# Editing a minibinder against a bacterial GIY-YIG domain-containing protein

Target, a bacterial GIY-YIG domain-containing protein: MTKYYYIYIITNVKNTVLYTGVTGNLVARIYHHKNKSVSSFSNKYNLNKLVYYKVYEDVNSAIAREKQIKAGSRKKKIDLIINFNPEWKDLYDTLS

Starting minibinder: DEEEELRAYMILFDMYDRKLDLKEALEAGDDQAKAELHARRIVDFIKELRRRRASKEVMEKLKARLKEIKKLAKEYKDKAVEEILKEA

Predicted structure:
Amino acid sequence: MTKYYYIYIITNVKNTVLYTGVTGNLVARIYHHKNKSVSSFSNKYNLNKLVYYKVYEDVNSAIAREKQIKAGSRKKKIDLIINFNPEWKDLYDTLS
Amino acid sequence: DEEEELRAYMILFDMYDRKLDLKEALEAGDDQAKAELHARRIVDFIKELRRRRASKEVMEKLKARLKEIKKLAKEYKDKAVEEILKEA
Repeated sequence: MTKYYYIYIITNVKNTVLYTGVTGNLVARIYHHKNKSVSSFSNKYNLNKLVYYKVYEDVNSAIAREKQIKAGSRKKKIDLIINFNPEWKDLYDTLS
Repeated sequence: DEEEELRAYMILFDMYDRKLDLKEALEAGDDQAKAELHARRIVDFIKELRRRRASKEVMEKLKARLKEIKKLAKEYKDKAVEEILKEA
């Protein structure tokens, strides 16, 4: 059985804060982000809109890419998103 | 300042993400190396946050998150993960 890993980028409604993560279960992970109260942030920082993801078959490769994206510039993250999801749509509903 | 405070909160967000990774690995129970990998990542993030001398509010959230993570490892009786988390 092949186990898949996902890197992903989530953002707020205004697309102003970008978070890069990794998971073995993308649907469940984004569900958790959407249902977690973010009491330490305003609505502006409610990071639950999935705007980018990529699939890997190896957890170490996925983590390496996640670290690379996190270390990169905001422009590089925006470029990834625009090339994959130019309309900045919430991709969550397309996962099932 | 605002930028540094945001970075501290992103580290807390990362810890939340890694707790979910750890929980998934412990629930599956089929890859001990993966569970230990996620625990190591959690410890690294905690050390990073402590080095940044984050605000009192951030540090209180760190303590609460770490307590939840240690409880998770204890519930699954994973002694290796418990030992890793003691390094935090």

All structures and outcomes below were computed from models of the binding interface, not measured.

## 1. L37G

The L37G mutant was predicted to lose affinity, so the starting design remained the running best. In binder helix 2, L37 had rested against target I63, whereas glycine made no lasting contact. Glycine's flexibility may also have loosened the helix.

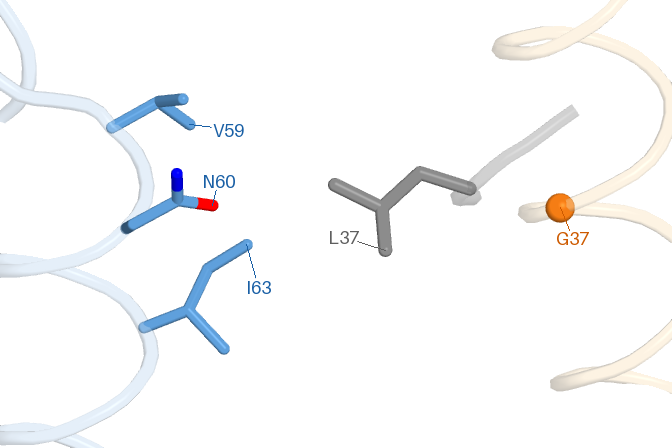
L37G near target V59, N60 and I63, with the old side chain in gray, the new residue in orange and target residues in blue. Each close-up shows one of several predicted models, with close polar atoms joined by dashes; the text follows the consensus of the predictions, so the two can differ.

## 2. E24D+L37F

Against the running best, E24D+L37F left predicted binding about the same and was not kept. In binder helix 1, the shorter D24 gave up the salt bridge to target R29, while F37 lost the packing against target I63. New contacts elsewhere, including a salt bridge from binder E2 to target K44, may have compensated.

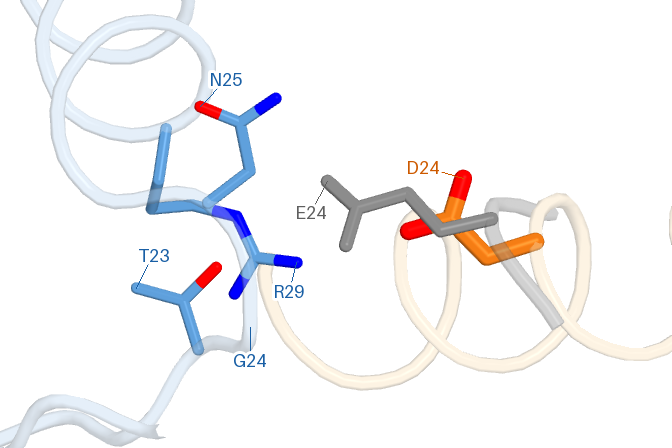
E24D near target T23, G24, N25 and R29.

## 3. M10A

When M10A was introduced, modelled binding weakened. From helix 1, binder M10 had nestled among target V17, Y19, F41 and L47. Alanine only grazed the two aromatic residues, probably leaving this hydrophobic patch underfilled.

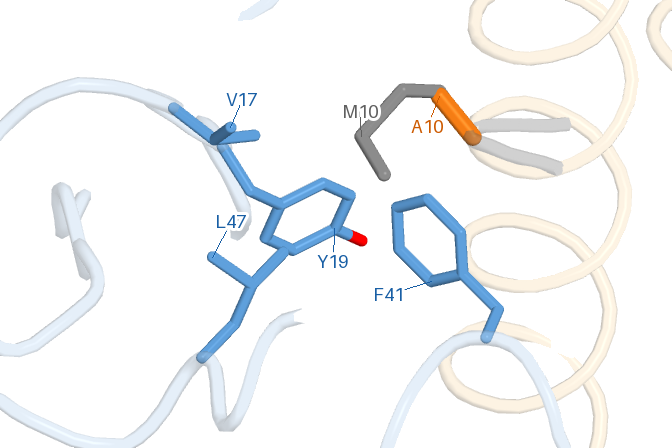
M10A among target V17, Y19, F41 and L47.

## 4. D17P

The computed verdict on D17P was a severely impaired binder. In helix 1, binder D17 had hydrogen-bonded to target Y8, Y19 and H33 and formed a salt bridge with R29. The mutant could not be placed reliably on the target, plausibly because proline both removes that polar network and disrupts helices.

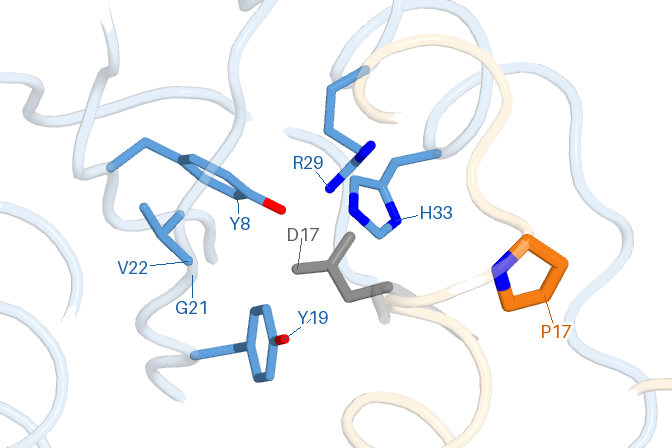
D17P laid onto the earlier pose, near target Y8, Y19, R29 and H33.

## 5. L20H

The L20H mutant was expected to lose affinity. Binder L20, in helix 1, had lain against target R29 and H32, which histidine scarcely reached, and binder D17 lost its hydrogen bond to target H33. Even polar side chains offer carbon surfaces, and leucine apparently covered these better.

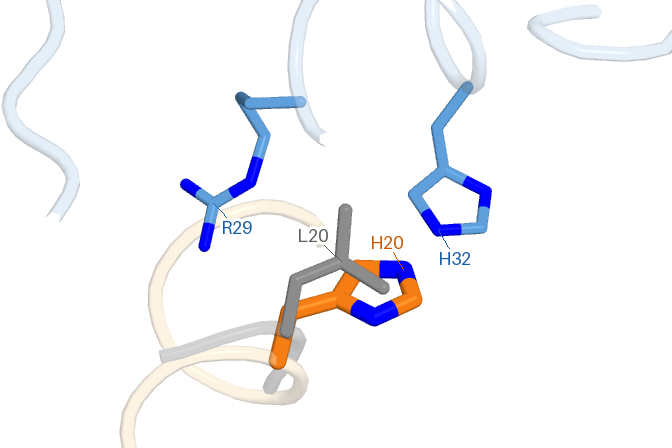
L20H beside target R29 and H32.

## 6. D14P+D17E

Compared with the running best, D14P+D17E was predicted to make a far poorer binder. In helix 1, binder D14 had supplied a hydrogen bond to target Y19 and a salt bridge to target K70, beside the network of binder D17. No dependable binding arrangement emerged. Proline may have distorted the helix, or glutamate may have been too long; this mutant could not separate the two.

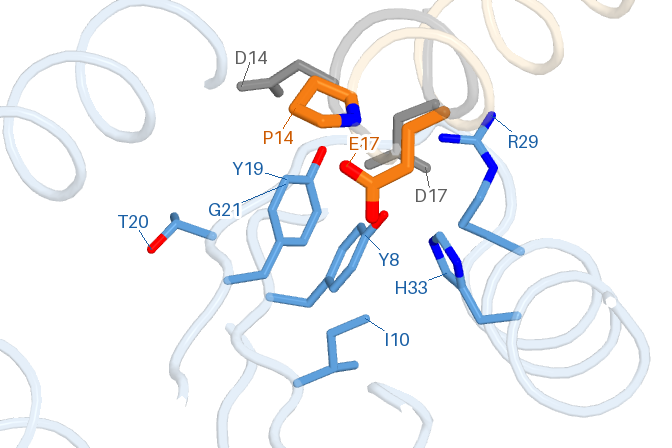
D14P+D17E laid onto the earlier pose, near target Y8, Y19, R29 and H33.

## 7. Y16H

With Y16H introduced, predicted binding improved, and this mutant became the running best. In binder helix 1, tyrosine had leaned on target H33 and K36, whereas histidine hydrogen-bonded to target H32. Binder E24 also gained a hydrogen bond to target T23, and binder K34 met target V59. These gains seemingly outweighed hydrogen bonds lost elsewhere.

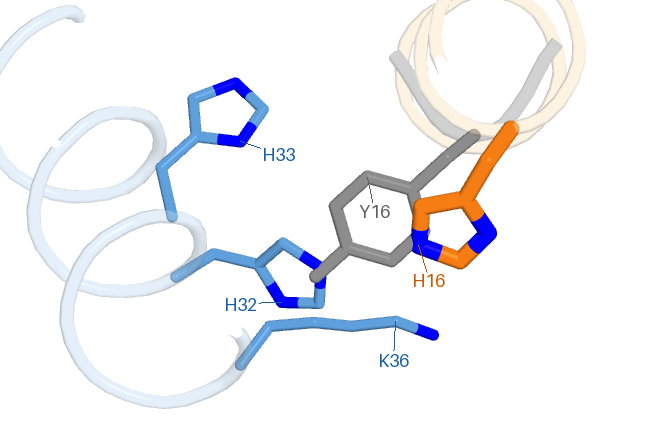
Y16H near target H32, H33 and K36.

## 8. D21F

For D21F, the prediction was an impaired binder. In helix 1, binder D21 had formed a salt bridge with target R29. Phenylalanine instead contacted target Y5, V22, T23, V59 and I63, but the binder shifted, and its L6 and M10 lost touch with target V17. Accommodating the ring apparently cost more than its packing returned.

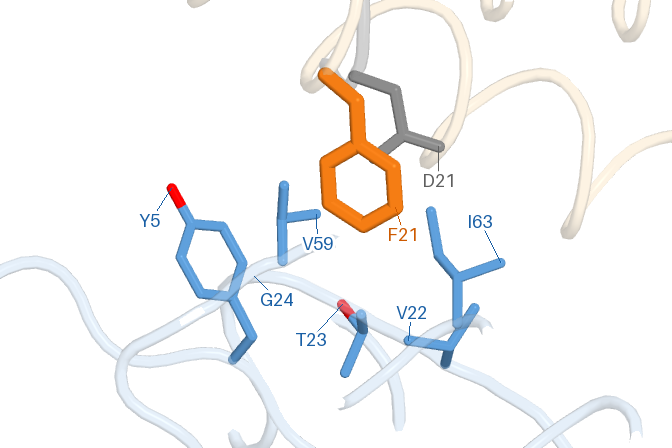
D21F near target Y5, V22, T23, V59 and I63, with the old binder laid onto the new pose.

## 9. F13R

The F13R mutant lost predicted affinity. Binder F13, in helix 1, had sat among target I10, Y19, H33 and L47. Arginine hydrogen-bonded to target H33 and reached V38 but left I10 and L47, and the salt bridges of binder D17 and R18 disappeared. A charged group probably suited this largely hydrophobic site less well than a ring.

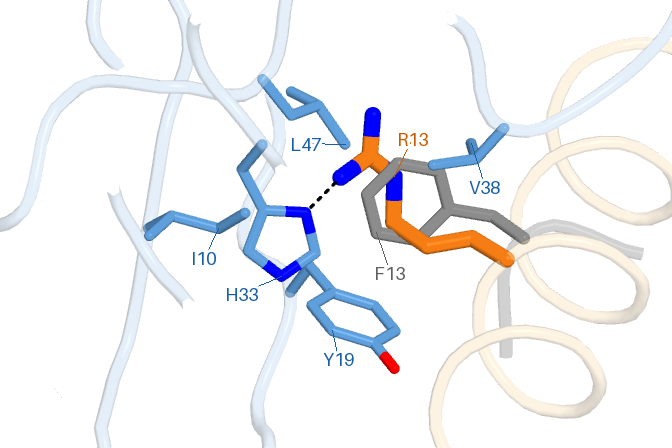
F13R among target I10, Y19, H33, V38 and L47.

## 10. D17M+R41Y

Against the running best, D17M+R41Y was modelled as a poorer binder. Binder M17 lay against target Y19 and H33 without aspartate's hydrogen bonds or salt bridge. In helix 2, binder R41 had paired with target E66 and covered I63, whereas tyrosine rested on target K67. Both edits removed a charge pair, so either could have been responsible.

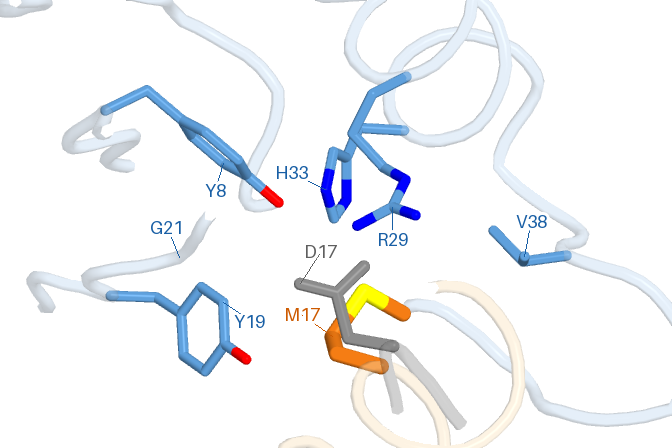
D17M near target Y8, Y19, R29 and H33.

## 11. H16Q+E24L

When H16Q+E24L entered the running best, computed binding weakened sharply. Binder Q16 did not keep the hydrogen bond to target H32, and binder L24 lost both the hydrogen bond to target T23 and the salt bridge to R29. Losing these polar links together may explain the drop, though neither edit was tested alone.

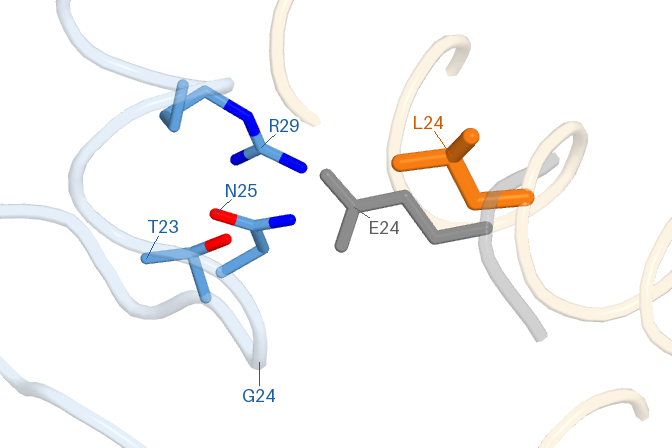
E24L near target T23, G24, N25 and R29.

## 12. E24H

The predicted verdict on E24H was a greatly impaired binder. Binder E24 had engaged target T23 and R29, but with histidine the complex could not be modelled with confidence. Since aspartate had been tolerated alongside L37F, a negative charge here may matter.

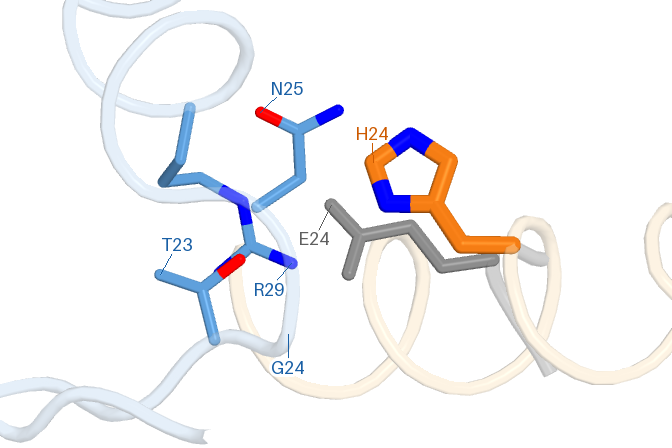
E24H laid onto the earlier pose, near target T23, G24, N25 and R29.

## 13. R41H

The R41H mutant was predicted to suffer a large loss of affinity. Histidine held no steady contact where arginine had reached target I63 and E66, and binder R18 also lost its salt bridge to that glutamate. Histidine was probably too short, and too rarely charged, to substitute.

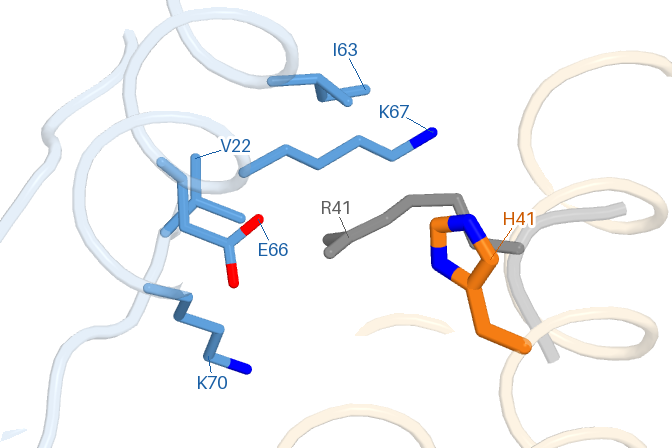
R41H near target I63, E66, K67 and K70.

## 14. H16Y+K34V

Against the running best, H16Y+K34V was predicted to give a better binder, and both edits were carried forward. The restored binder Y16 traded the hydrogen bond to target H32 for packing against H33 and V38. In helix 2, binder V34 only brushed target Y5 and V59, where lysine had packed, while binder L12 gained contact with target F41.

This mutant differed from the starting design only by K34V, so its advantage over that design belonged to valine. The contacts at that position did not explain why.

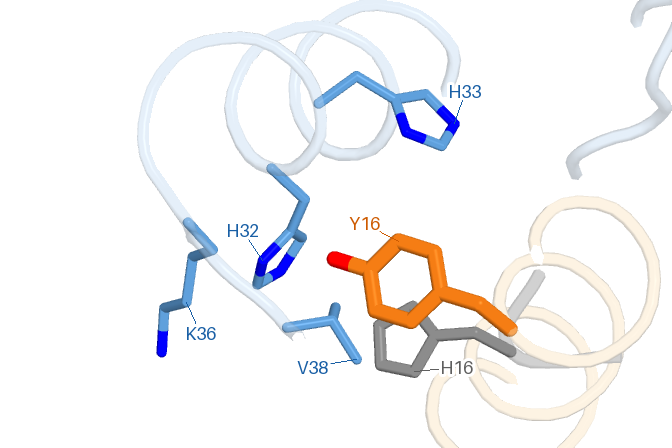
H16Y near target H32, H33, K36 and V38.

## 15. R41K

Introducing R41K greatly weakened modelled binding. Lysine kept the positive charge but lost the salt bridge to target E66 and the packing against I63, and binder L37 parted from target V59. Charge alone seemed insufficient without arginine's longer reach and broad, flat tip.

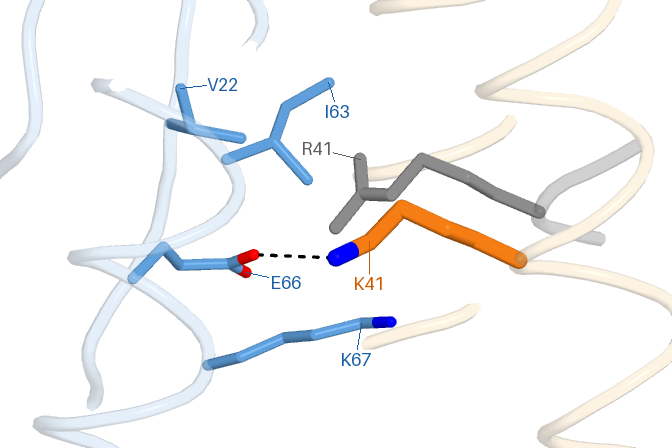
R41K near target V22, I63, E66 and K67.

## 16. D21N

The computed verdict on D21N was an improved binder, which became the running best. Binder N21 replaced the salt bridge to target R29 with a hydrogen bond, and it also nestled against target V22 and bonded to its backbone. Unlike charged aspartate, an amide can donate as well as accept hydrogen bonds, which probably let it link both residues without phenylalanine's bulk.

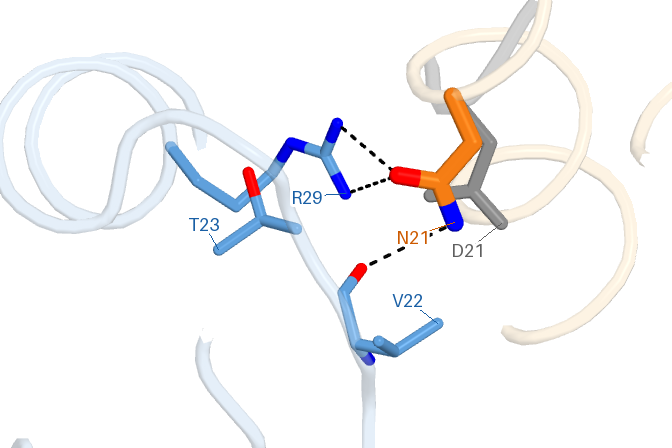
D21N near target V22, T23 and R29.

## 17. M10F

The M10F mutant was expected to bind far more weakly and was set aside. Phenylalanine still touched target V17 and Y19 but lost methionine's contact with L47, a small change that hardly explained so large a drop. Together with M10A, this suggested a site that needs both size and flexibility.

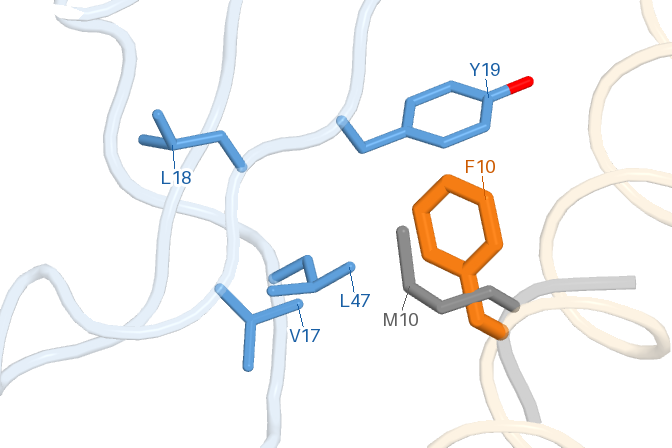
M10F near target V17, L18, Y19 and L47.

## What the target wants from a binder

The best design overall carried D21N+K34V. It had a confidently modelled interface and was predicted to bind far better than the starting design.

Its sequence: DEEEELRAYMILFDMYDRKLNLKEALEAGDDQAVAELHARRIVDFIKELRRRRASKEVMEKLKARLKEIKKLAKEYKDKAVEEILKEA

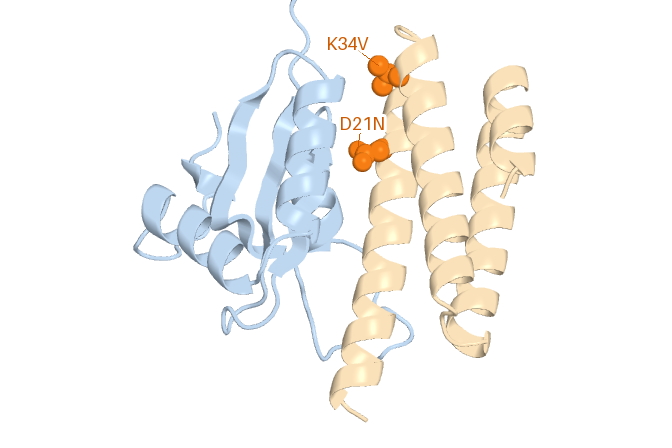
The final complex, with the target in pale blue, the binder in pale orange and the side chains changed by D21N+K34V as orange spheres.

Binder helix 1 carried most of the interface. The predictions favored flexible M10 and aromatic F13 against the hydrophobic surface around target Y19 and L47, and nonpolar L20 against target R29 and H32. Beside these, they favored a polar network: binder D17 linking target Y8, Y19, R29 and H33, a small amide at binder position 21 reaching the backbone of target V22, and an acid at binder position 24 near target R29.

In binder helix 2, the predictions favored arginine at 41 for target I63 and E66, valine over lysine at 34, and leucine over glycine at 37. They disfavored proline in helix 1, a much smaller or an aromatic residue at 10, arginine at 13, a bulky ring at 21, and even the seemingly conservative lysine at 41.